A nanobody against the copper homeostasis protein CutC

The target is a bacterial homolog of the copper homeostasis protein CutC, and the sequence used may cover only one domain. The site is a patch of helices and adjoining loops, where lysines and glutamates lie among hydrophobic side chains and exposed backbone. The binder is a nanobody, numbered sequentially along its chain. All structures and binding effects described here are computed, and none is measured.

Target sequence: MKLEVCCYSAESALIAEKSGANRIELCDNFLEGGTTPSYSTIEFTVKNLKIPVNVIIRPRGGDFLYSEIEYQIIKRDILQAKKLGANGVVTGFLKSNGEIDFRRTEEVVGLAKPMEVTFHRAFDMCKIRCWLYRN

Starting nanobody: QVQLVESGGGLVQAGGSLRLSCAASGFTGEIRNAYWYRQAPGKEREWVAAIFRSGGETRYADSVKGRFTISRDNAKNTVYLQMNSLKPEDTAVYYCNVIIWFDDGETGDYWGQGTQVTVSA

This is the structural model for those sequences.
């Protein structure tokens, strides 16, 4: 059985690996349902874990109706995650009618290759899977 | 100074095989991830294959799955692309791209200069 754990810090990701996680989803900003971790958080986590690390790419909480500026930021953050050696990214794009924005999604899937891309309307499910140990 | 040296390209008939190599040198550290990309004339550069150090996972573009194999030799800091059952549509400049973890704690993303692969009918 493979276990994916949603983690909101590099330290919790290390604990999750030690506790038997098979893959982690790295986030920041628990209270907003997960946003893009800092460059250094991604780099440290990817470098210090042996298991695959997938990174949330989400510049803010709230909806998935991003402005053009926000979309450019998302694309740049995806490229940074790739340059740091992440195994995948988690992102999502909607239109105002609530349907998937397939044009942005297709562009991002191509941009992220070879990283896997997970479309994320279900951020709440990722929170449920997070295991955190504290000393 | 990091240097990537690609080799193994050339002209081959359809159905043939080539093995590309990408040797990395000039650093202290290790290759974290390695990728092969290709660019055909007049087309955008496209990803072809990946090998991830964490977990040992490999991934392939659908167009090459089952025909191409990426591998690595960590002792030689060398990445390979074995290309079998080559088709004319595989004709492109092939680029090696590596993510290097340096011993001083830095991470770098490096590209080779490319090697030409030409597959004749």
């Amino acid at each position: 059985m493979k276990l994916e754990v949603c983690c909101y810090s590099a330290e919790s990701a290390l604990i999750a690996e030690k506790s038997g996680a098979n893959r982690i989803e790295l986030c920041d900003n628990f209270l907003e349902g997960g946003t893009t971790p800092s460059y250094s958080t991604i780099e440290f986590t990817v470098k210090n874990l042996k298991i695959p690390v997938n990174v949330i790419i989400r510049p803010r909480g709230g909806d998935f109706l991003y402005s053009e500026i926000e979309y450019q930021i998302i694309k740049r953050d995806i490229l940074q995650a790739k340059k740091l050696g992440a195994n995948g990214v988690v992102t999502g794009f909607l239109k105002s009618n609530g349907e998937i924005d397939f044009r942005r999604t297709e562009e991002v899937v191509g941009l992220a290759k070879p990283m896997e891309v997970t479309f994320h309307r279900a951020f709440d499910m990722c929170k449920i899977r997070c295991w955190l140990y504290r000393n | 100074q990091v240097q990537l040296v690609e080799s193994g390209g050339g002209l081959v008939q359809a159905g043939g095989s080539l093995r590309l190599s990408c040797a990395a040198s000039g650093f202290t550290g290790e290759i974290r991830n390695a990728y092969w990309y290709r660019q055909a004339p007049g087309k955008e550069r496209e990803w072809v294959a990946a090998i991830f150090r964490s977990g040992g996972e490999t991934r392939y573009a659908d167009s090459v799955k089952g025909r191409f194999t990426i591998s690595r030799d960590n002792a030689k800091n060398t990445v390979y692309l074995q290309m079998n059952s080559l088709k004319p549509e595989d004709t492109a400049v092939y680029y090696c791209n590596v993510i290097i973890w340096f011993d001083d704690g830095e991470t770098g993303d490096y590209w080779g200069q490319g090697t030409q692969v030409t597959v004749s009918a």

In the starting model, the binder's Y35, W47, A50 and F52 gather around the target's P114, while its N33 and R59 hydrogen-bond to loop backbone. CDR3 lies against the helices, meeting the target's E43, V46, K47, K83 and L84. Each mutant is made from the best design so far and compared with it. Changes always refer to the binder.

The first mutant is T107Q, in CDR3, where threonine hydrogen-bonds to the target's E43 and rests against L84. The prediction suggests poorer binding. The mutant cannot be placed reliably on the target, perhaps because the longer glutamine cannot reproduce threonine's close fit.

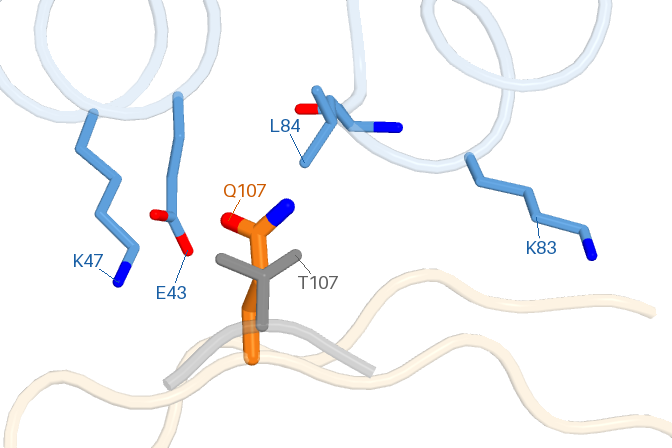
T107Q near the target's E43, K47, K83 and L84, with the old side chain gray, the new one orange and target residues blue. Only one of the repeated predictions is pictured each time, with dashes for its possible hydrogen bonds; the description keeps to bonds found in a majority of the models.

W101F changes a CDR3 tryptophan that lies against the target's V46 and K47. It produces a predicted gain in binding and is carried forward. Phenylalanine keeps both contacts, and the backbone of the binder's E106 gains a hydrogen bond to K47. The smaller ring may let the loop settle more comfortably.

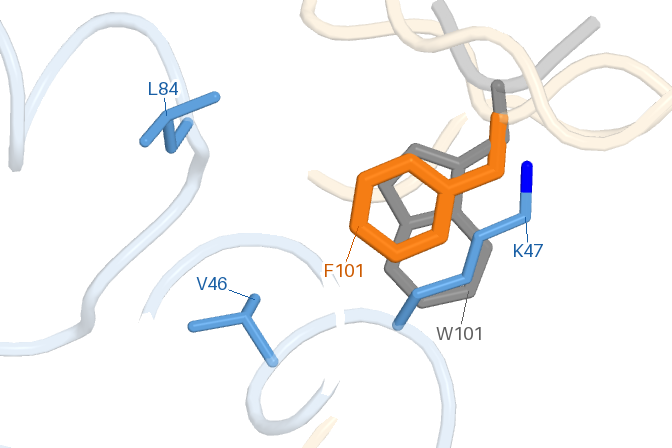
W101F beside the target's V46, K47 and L84.

The next mutant combines R59F in CDR2 with F102W and E106Y in CDR3. In the current model, R59 bonds to the backbone of the target's N87 and P114 and forms a salt bridge with E116, F102 grazes K47, and E106 has its backbone bond to K47. Predicted binding gets much worse, with no dependable pose. Losing arginine's polar contacts is a plausible cause, but the three changes cannot be separated.

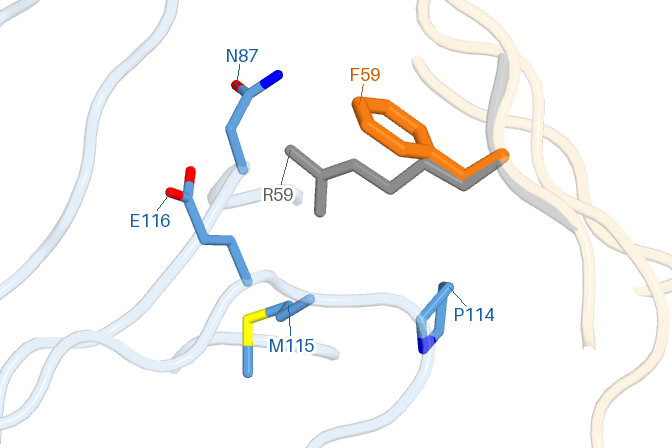
R59F, with the mutant laid onto the earlier design's pose, near the target's N87, P114, M115 and E116.

F102Y adds a hydroxyl to the ring that grazes the target's K47. The computed effect is about neutral, and phenylalanine stays. Y102 bonds to K47 through its backbone, while the binder's G105 and E106 lose their equivalent bonds. The loop seems to trade one hold on the lysine for another.

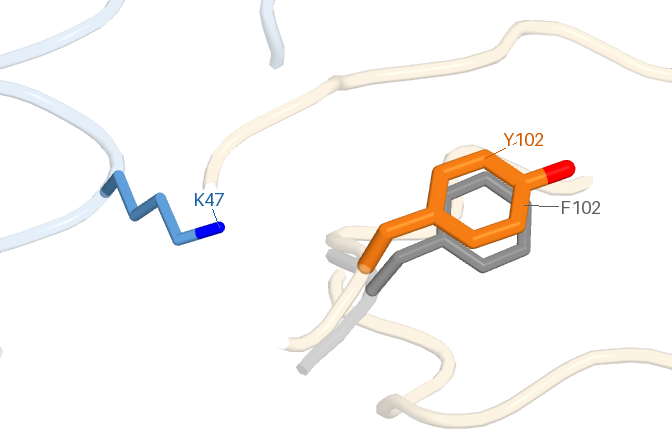
F102Y beside the target's K47.

A50L enlarges a CDR2 alanine that sits against the target's P114. Modelling suggests far poorer binding and yields no trustworthy pose. With aromatic side chains already surrounding the proline, there is probably room here for little more than a methyl group.

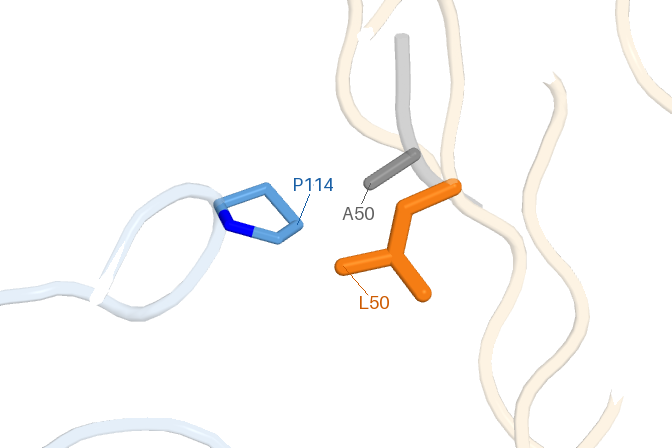
A50L beside the target's P114.

T107V replaces the hydroxyl that bonds to the target's E43 with a methyl group. This produces a predicted loss in binding. Valine touches E43 and L84 but cannot make the side-chain hydrogen bond, and the binder's E106 lets go of K47. Together with the glutamine result, this suggests that the position needs both a short side chain and a hydrogen-bond donor.

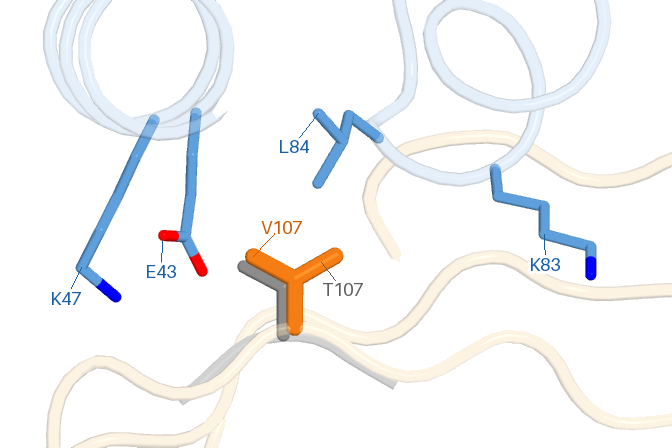
T107V among the target's E43, K47, K83 and L84.

With I99L, at a CDR3 position that leans on the target's K83, predicted binding gets worse. Leucine only brushes K83, L84 and G85, and the bonds from the binder's E106 to K47 and T107 to E43 disappear. Moving the branch point outward probably spoils a fit that helps position the rest of the loop.

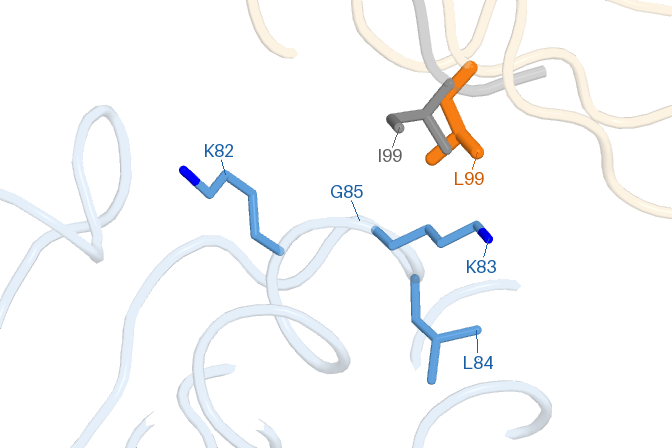
I99L near the target's K82, K83, L84 and G85.

F52Y alters the CDR2 ring that covers the target's N87 and P114. The computed effect is negative. Tyrosine keeps N87 but loses P114, although the binder's R32 gains contact with V46 and its R53 bonds to the backbone of L49. The hydroxyl may push the ring off the proline, a loss the new contacts apparently do not repay.

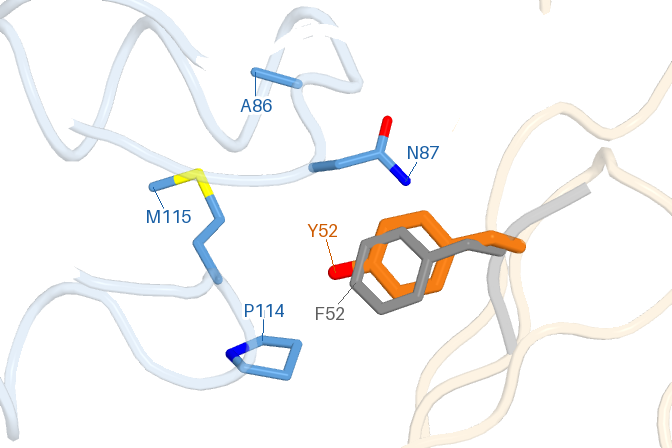
F52Y near the target's A86, N87, P114 and M115.

F101W, F102L and E106T together rework the CDR3 residues around the target's K47, including the ring that also covers V46. The prediction suggests essentially unchanged binding, and the set is not kept. W101 holds both contacts, L102 has no consistent partner, and T106 lightly touches E43 and K47. Tryptophan is tolerated in this company, so the earlier preference for phenylalanine may depend on its neighbors.

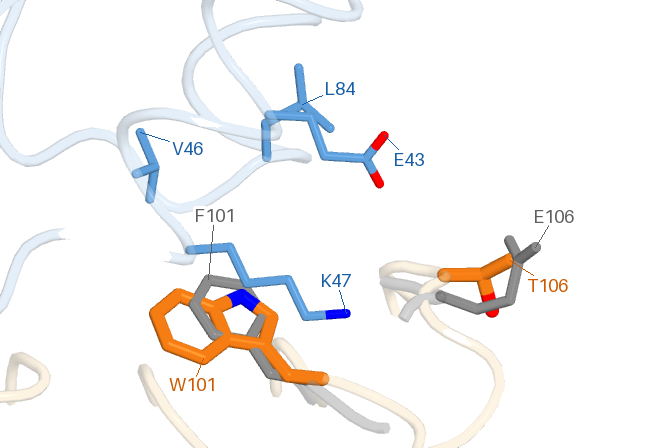
F101W and E106T near the target's E43, V46, K47 and L84.

Another mutant joins R59N, I99T and G105A. The old residues engage, respectively, the target's N87, P114 and E116, its K83, and its K47. The combination produces a large predicted loss. N59 and T99 make only glancing contacts, while A105 keeps the backbone bond to K47. The binder's F52 also leaves P114, and its E106 leaves K47. Shortening positions 59 and 99 may loosen both sides of the interface, though neither change is isolated.

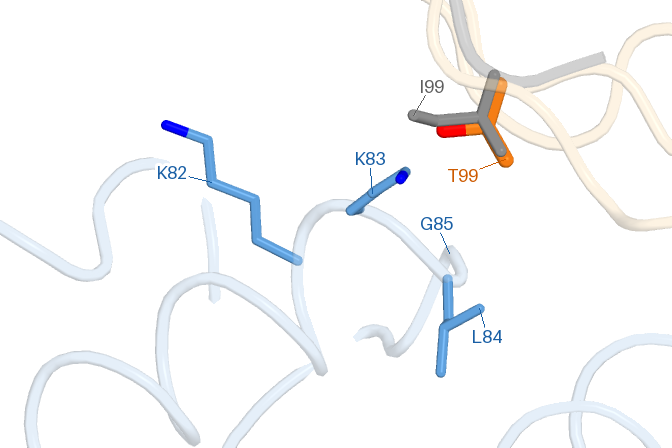
I99T near the target's K82, K83, L84 and G85.

When it comes to N33T, which replaces a CDR1 asparagine bonded to the backbone of the target's G85, predicted binding gets much worse. No reliable pose emerges. Threonine can donate a hydrogen bond, but it may be too short to reach this partner.

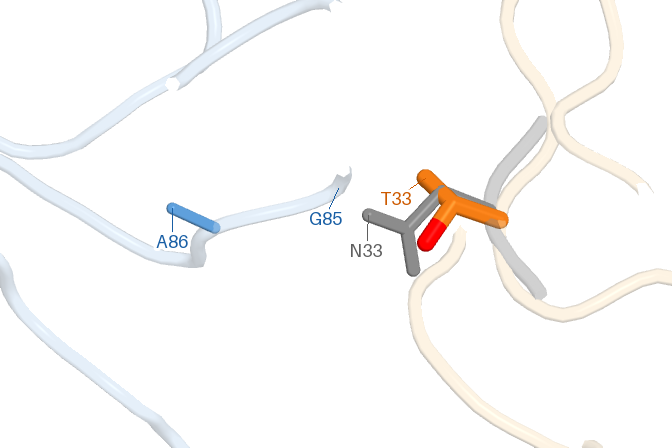
N33T beside the target's G85 and A86.

F101V removes the ring lying over the target's V46 and K47. The modelled effect is roughly neutral, so phenylalanine remains. Valine touches only K47, and the binder's G105 and E106 lose their backbone bonds to it. The contacts do not explain why this costs so little, but an aromatic ring appears optional here.

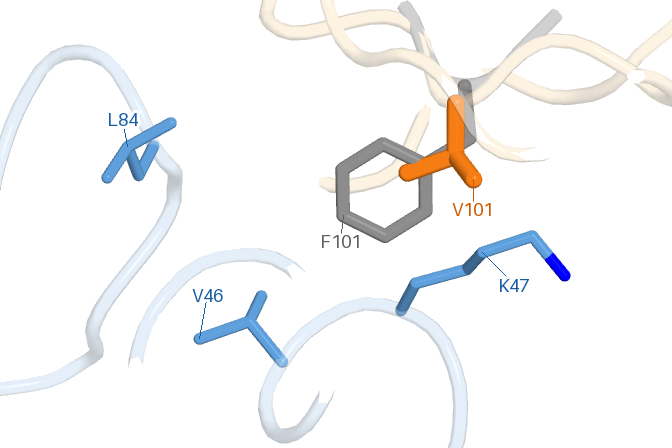
F101V beside the target's V46, K47 and L84.

N33Y puts a large ring in place of the amide that bonds to the target's G85. The calculation suggests far poorer binding, without a credible pose. Since both a shorter and a bulkier polar residue fare badly, asparagine's particular reach and shape probably matter.

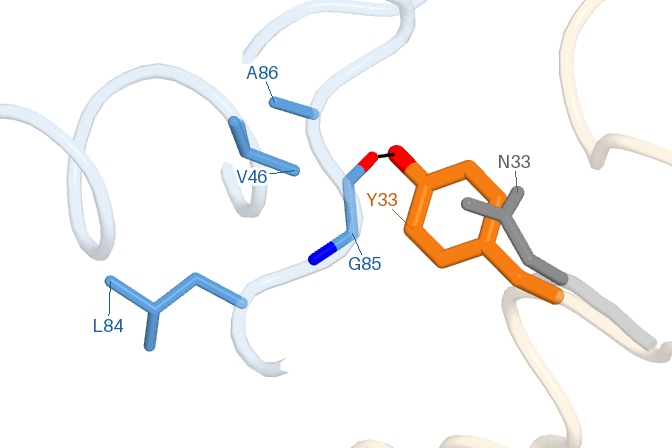
N33Y near the target's V46, L84, G85 and A86.

A50D, S54A and E57K all fall in CDR2. A50 meets the target's P114, S54 skims K50, I51, P52 and N87, and E57 skims N87. Together the changes produce a large predicted loss, and the complex cannot be modelled with confidence. Burying a carboxylate against proline would be costly, although the other two changes may contribute.

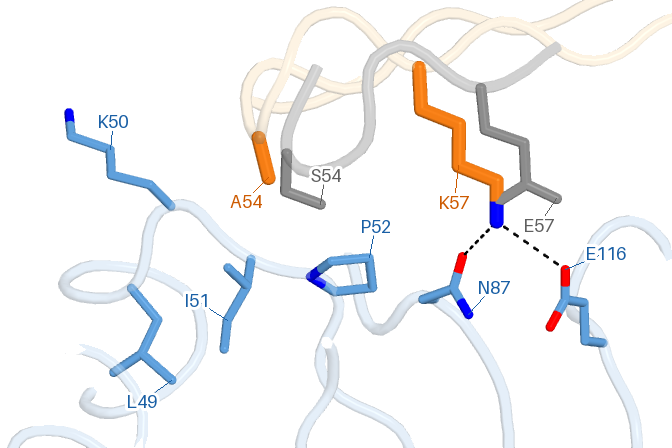
E57K and S54A near the target's L49, K50, I51, P52, N87 and E116.

R59S removes the arginine that links the target's N87, P114 and E116. Predicted binding gets much worse. Serine finds no lasting contact, and the only gain is the binder's R32 touching V46. This single change supports the inference from the two earlier combinations that arginine's long reach and charged, hydrogen-bonding tip are important here.

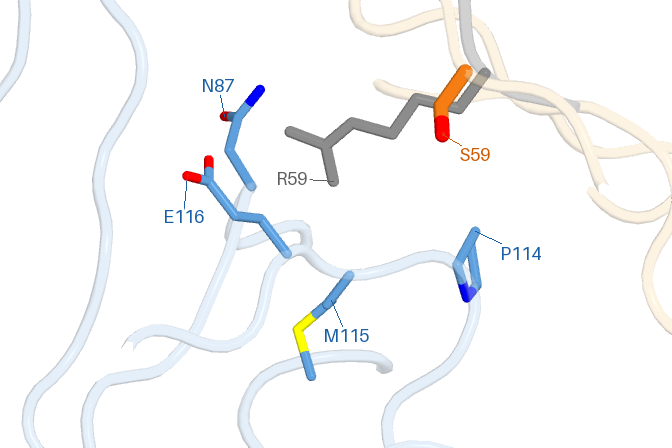
R59S near the target's N87, P114, M115 and E116.

I99D places a negative charge where isoleucine rests against the target's K83. The computed effect is strongly negative, and the pose becomes uncertain. An acid beside a lysine may look attractive, but this position probably depends on nonpolar contact with the lysine's carbon chain.

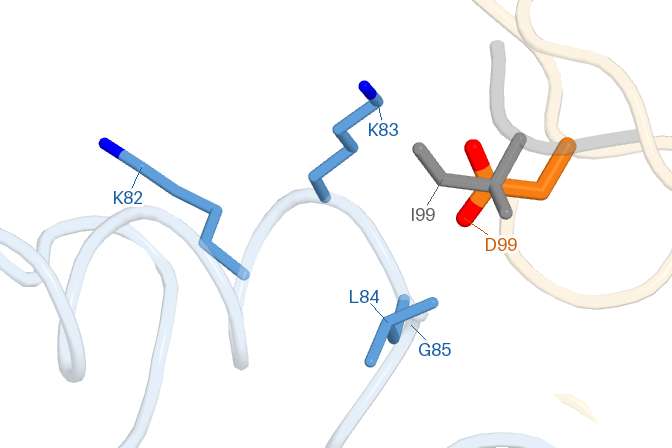
I99D near the target's K82, K83, L84 and G85.

R32M, G55A and G105D span all three CDRs. Beforehand, R32 bonds to the backbone of the target's V46, G55 brushes K50 and P52, and the G105 backbone bonds to K47. The prediction suggests better binding, and all three are carried forward. M32 lies against V46, A55 grazes K50, and D105 keeps the backbone bond. The binder's R53 gains bonds to the backbone of K47 and L49, while its E106 loses the bond to K47. Shedding a positive charge and adding a negative one may suit this lysine-rich surface, but no single change can be credited.

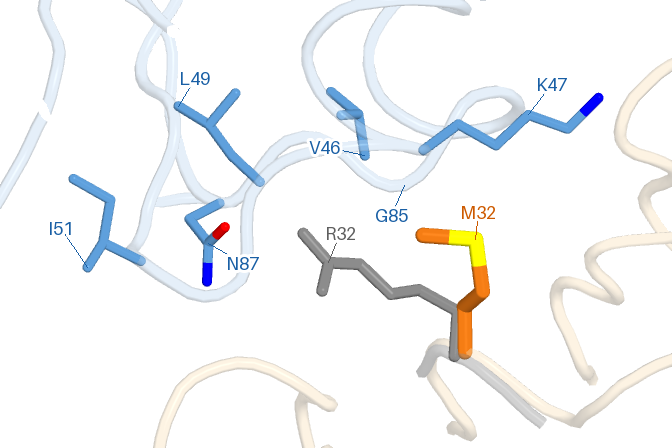
R32M near the target's V46, K47, L49, I51, G85 and N87.

M32G then removes the side chain touching the target's V46. It produces a predicted gain and is kept. Glycine has no persistent target contact, but the neighboring N33 now nestles against the target's G85. Less bulk or a more flexible backbone may help CDR1 seat that asparagine.

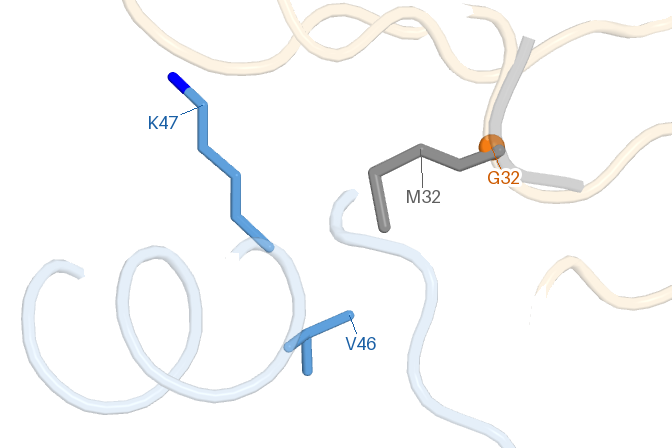
M32G near the target's V46 and K47.

This is the best design overall, carrying R32G, G55A, W101F and G105D. It is predicted to bind far better than the starting nanobody, and its interface is modelled with confidence.

Final nanobody: QVQLVESGGGLVQAGGSLRLSCAASGFTGEIGNAYWYRQAPGKEREWVAAIFRSAGETRYADSVKGRFTISRDNAKNTVYLQMNSLKPEDTAVYYCNVIIFFDDDETGDYWGQGTQVTVSA

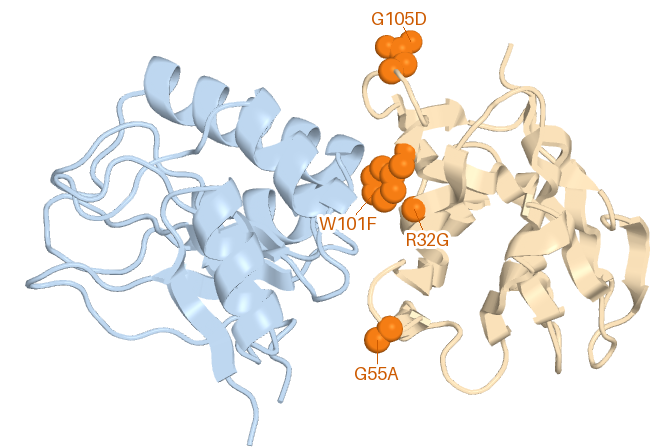
The whole final complex, with the target pale blue, the binder pale orange and side chains that differ from the start as orange spheres.

The predictions favor a binder that fits closely around the target's P114 and hydrogen-bonds to nearby backbone. On the binder, that means a small alanine at 50 and phenylalanine at 52, alongside Y35 and W47, with asparagine at 33 for the target's G85 and arginine at 59 for its N87 and P114. Against the helices, they favor isoleucine at 99 for the target's K83, threonine at 107 for its E43, and CDR3 backbone bonds to its K47. Positions 101 and 102 are more forgiving, with phenylalanine serving at both, and position 32 does better as glycine than as methionine. The changes to avoid, on these predictions, are added bulk at 50, a hydroxyl on the ring at 52, a charge or altered branching at 99, and replacements that disturb the hydrogen bonds from 33, 59 and 107.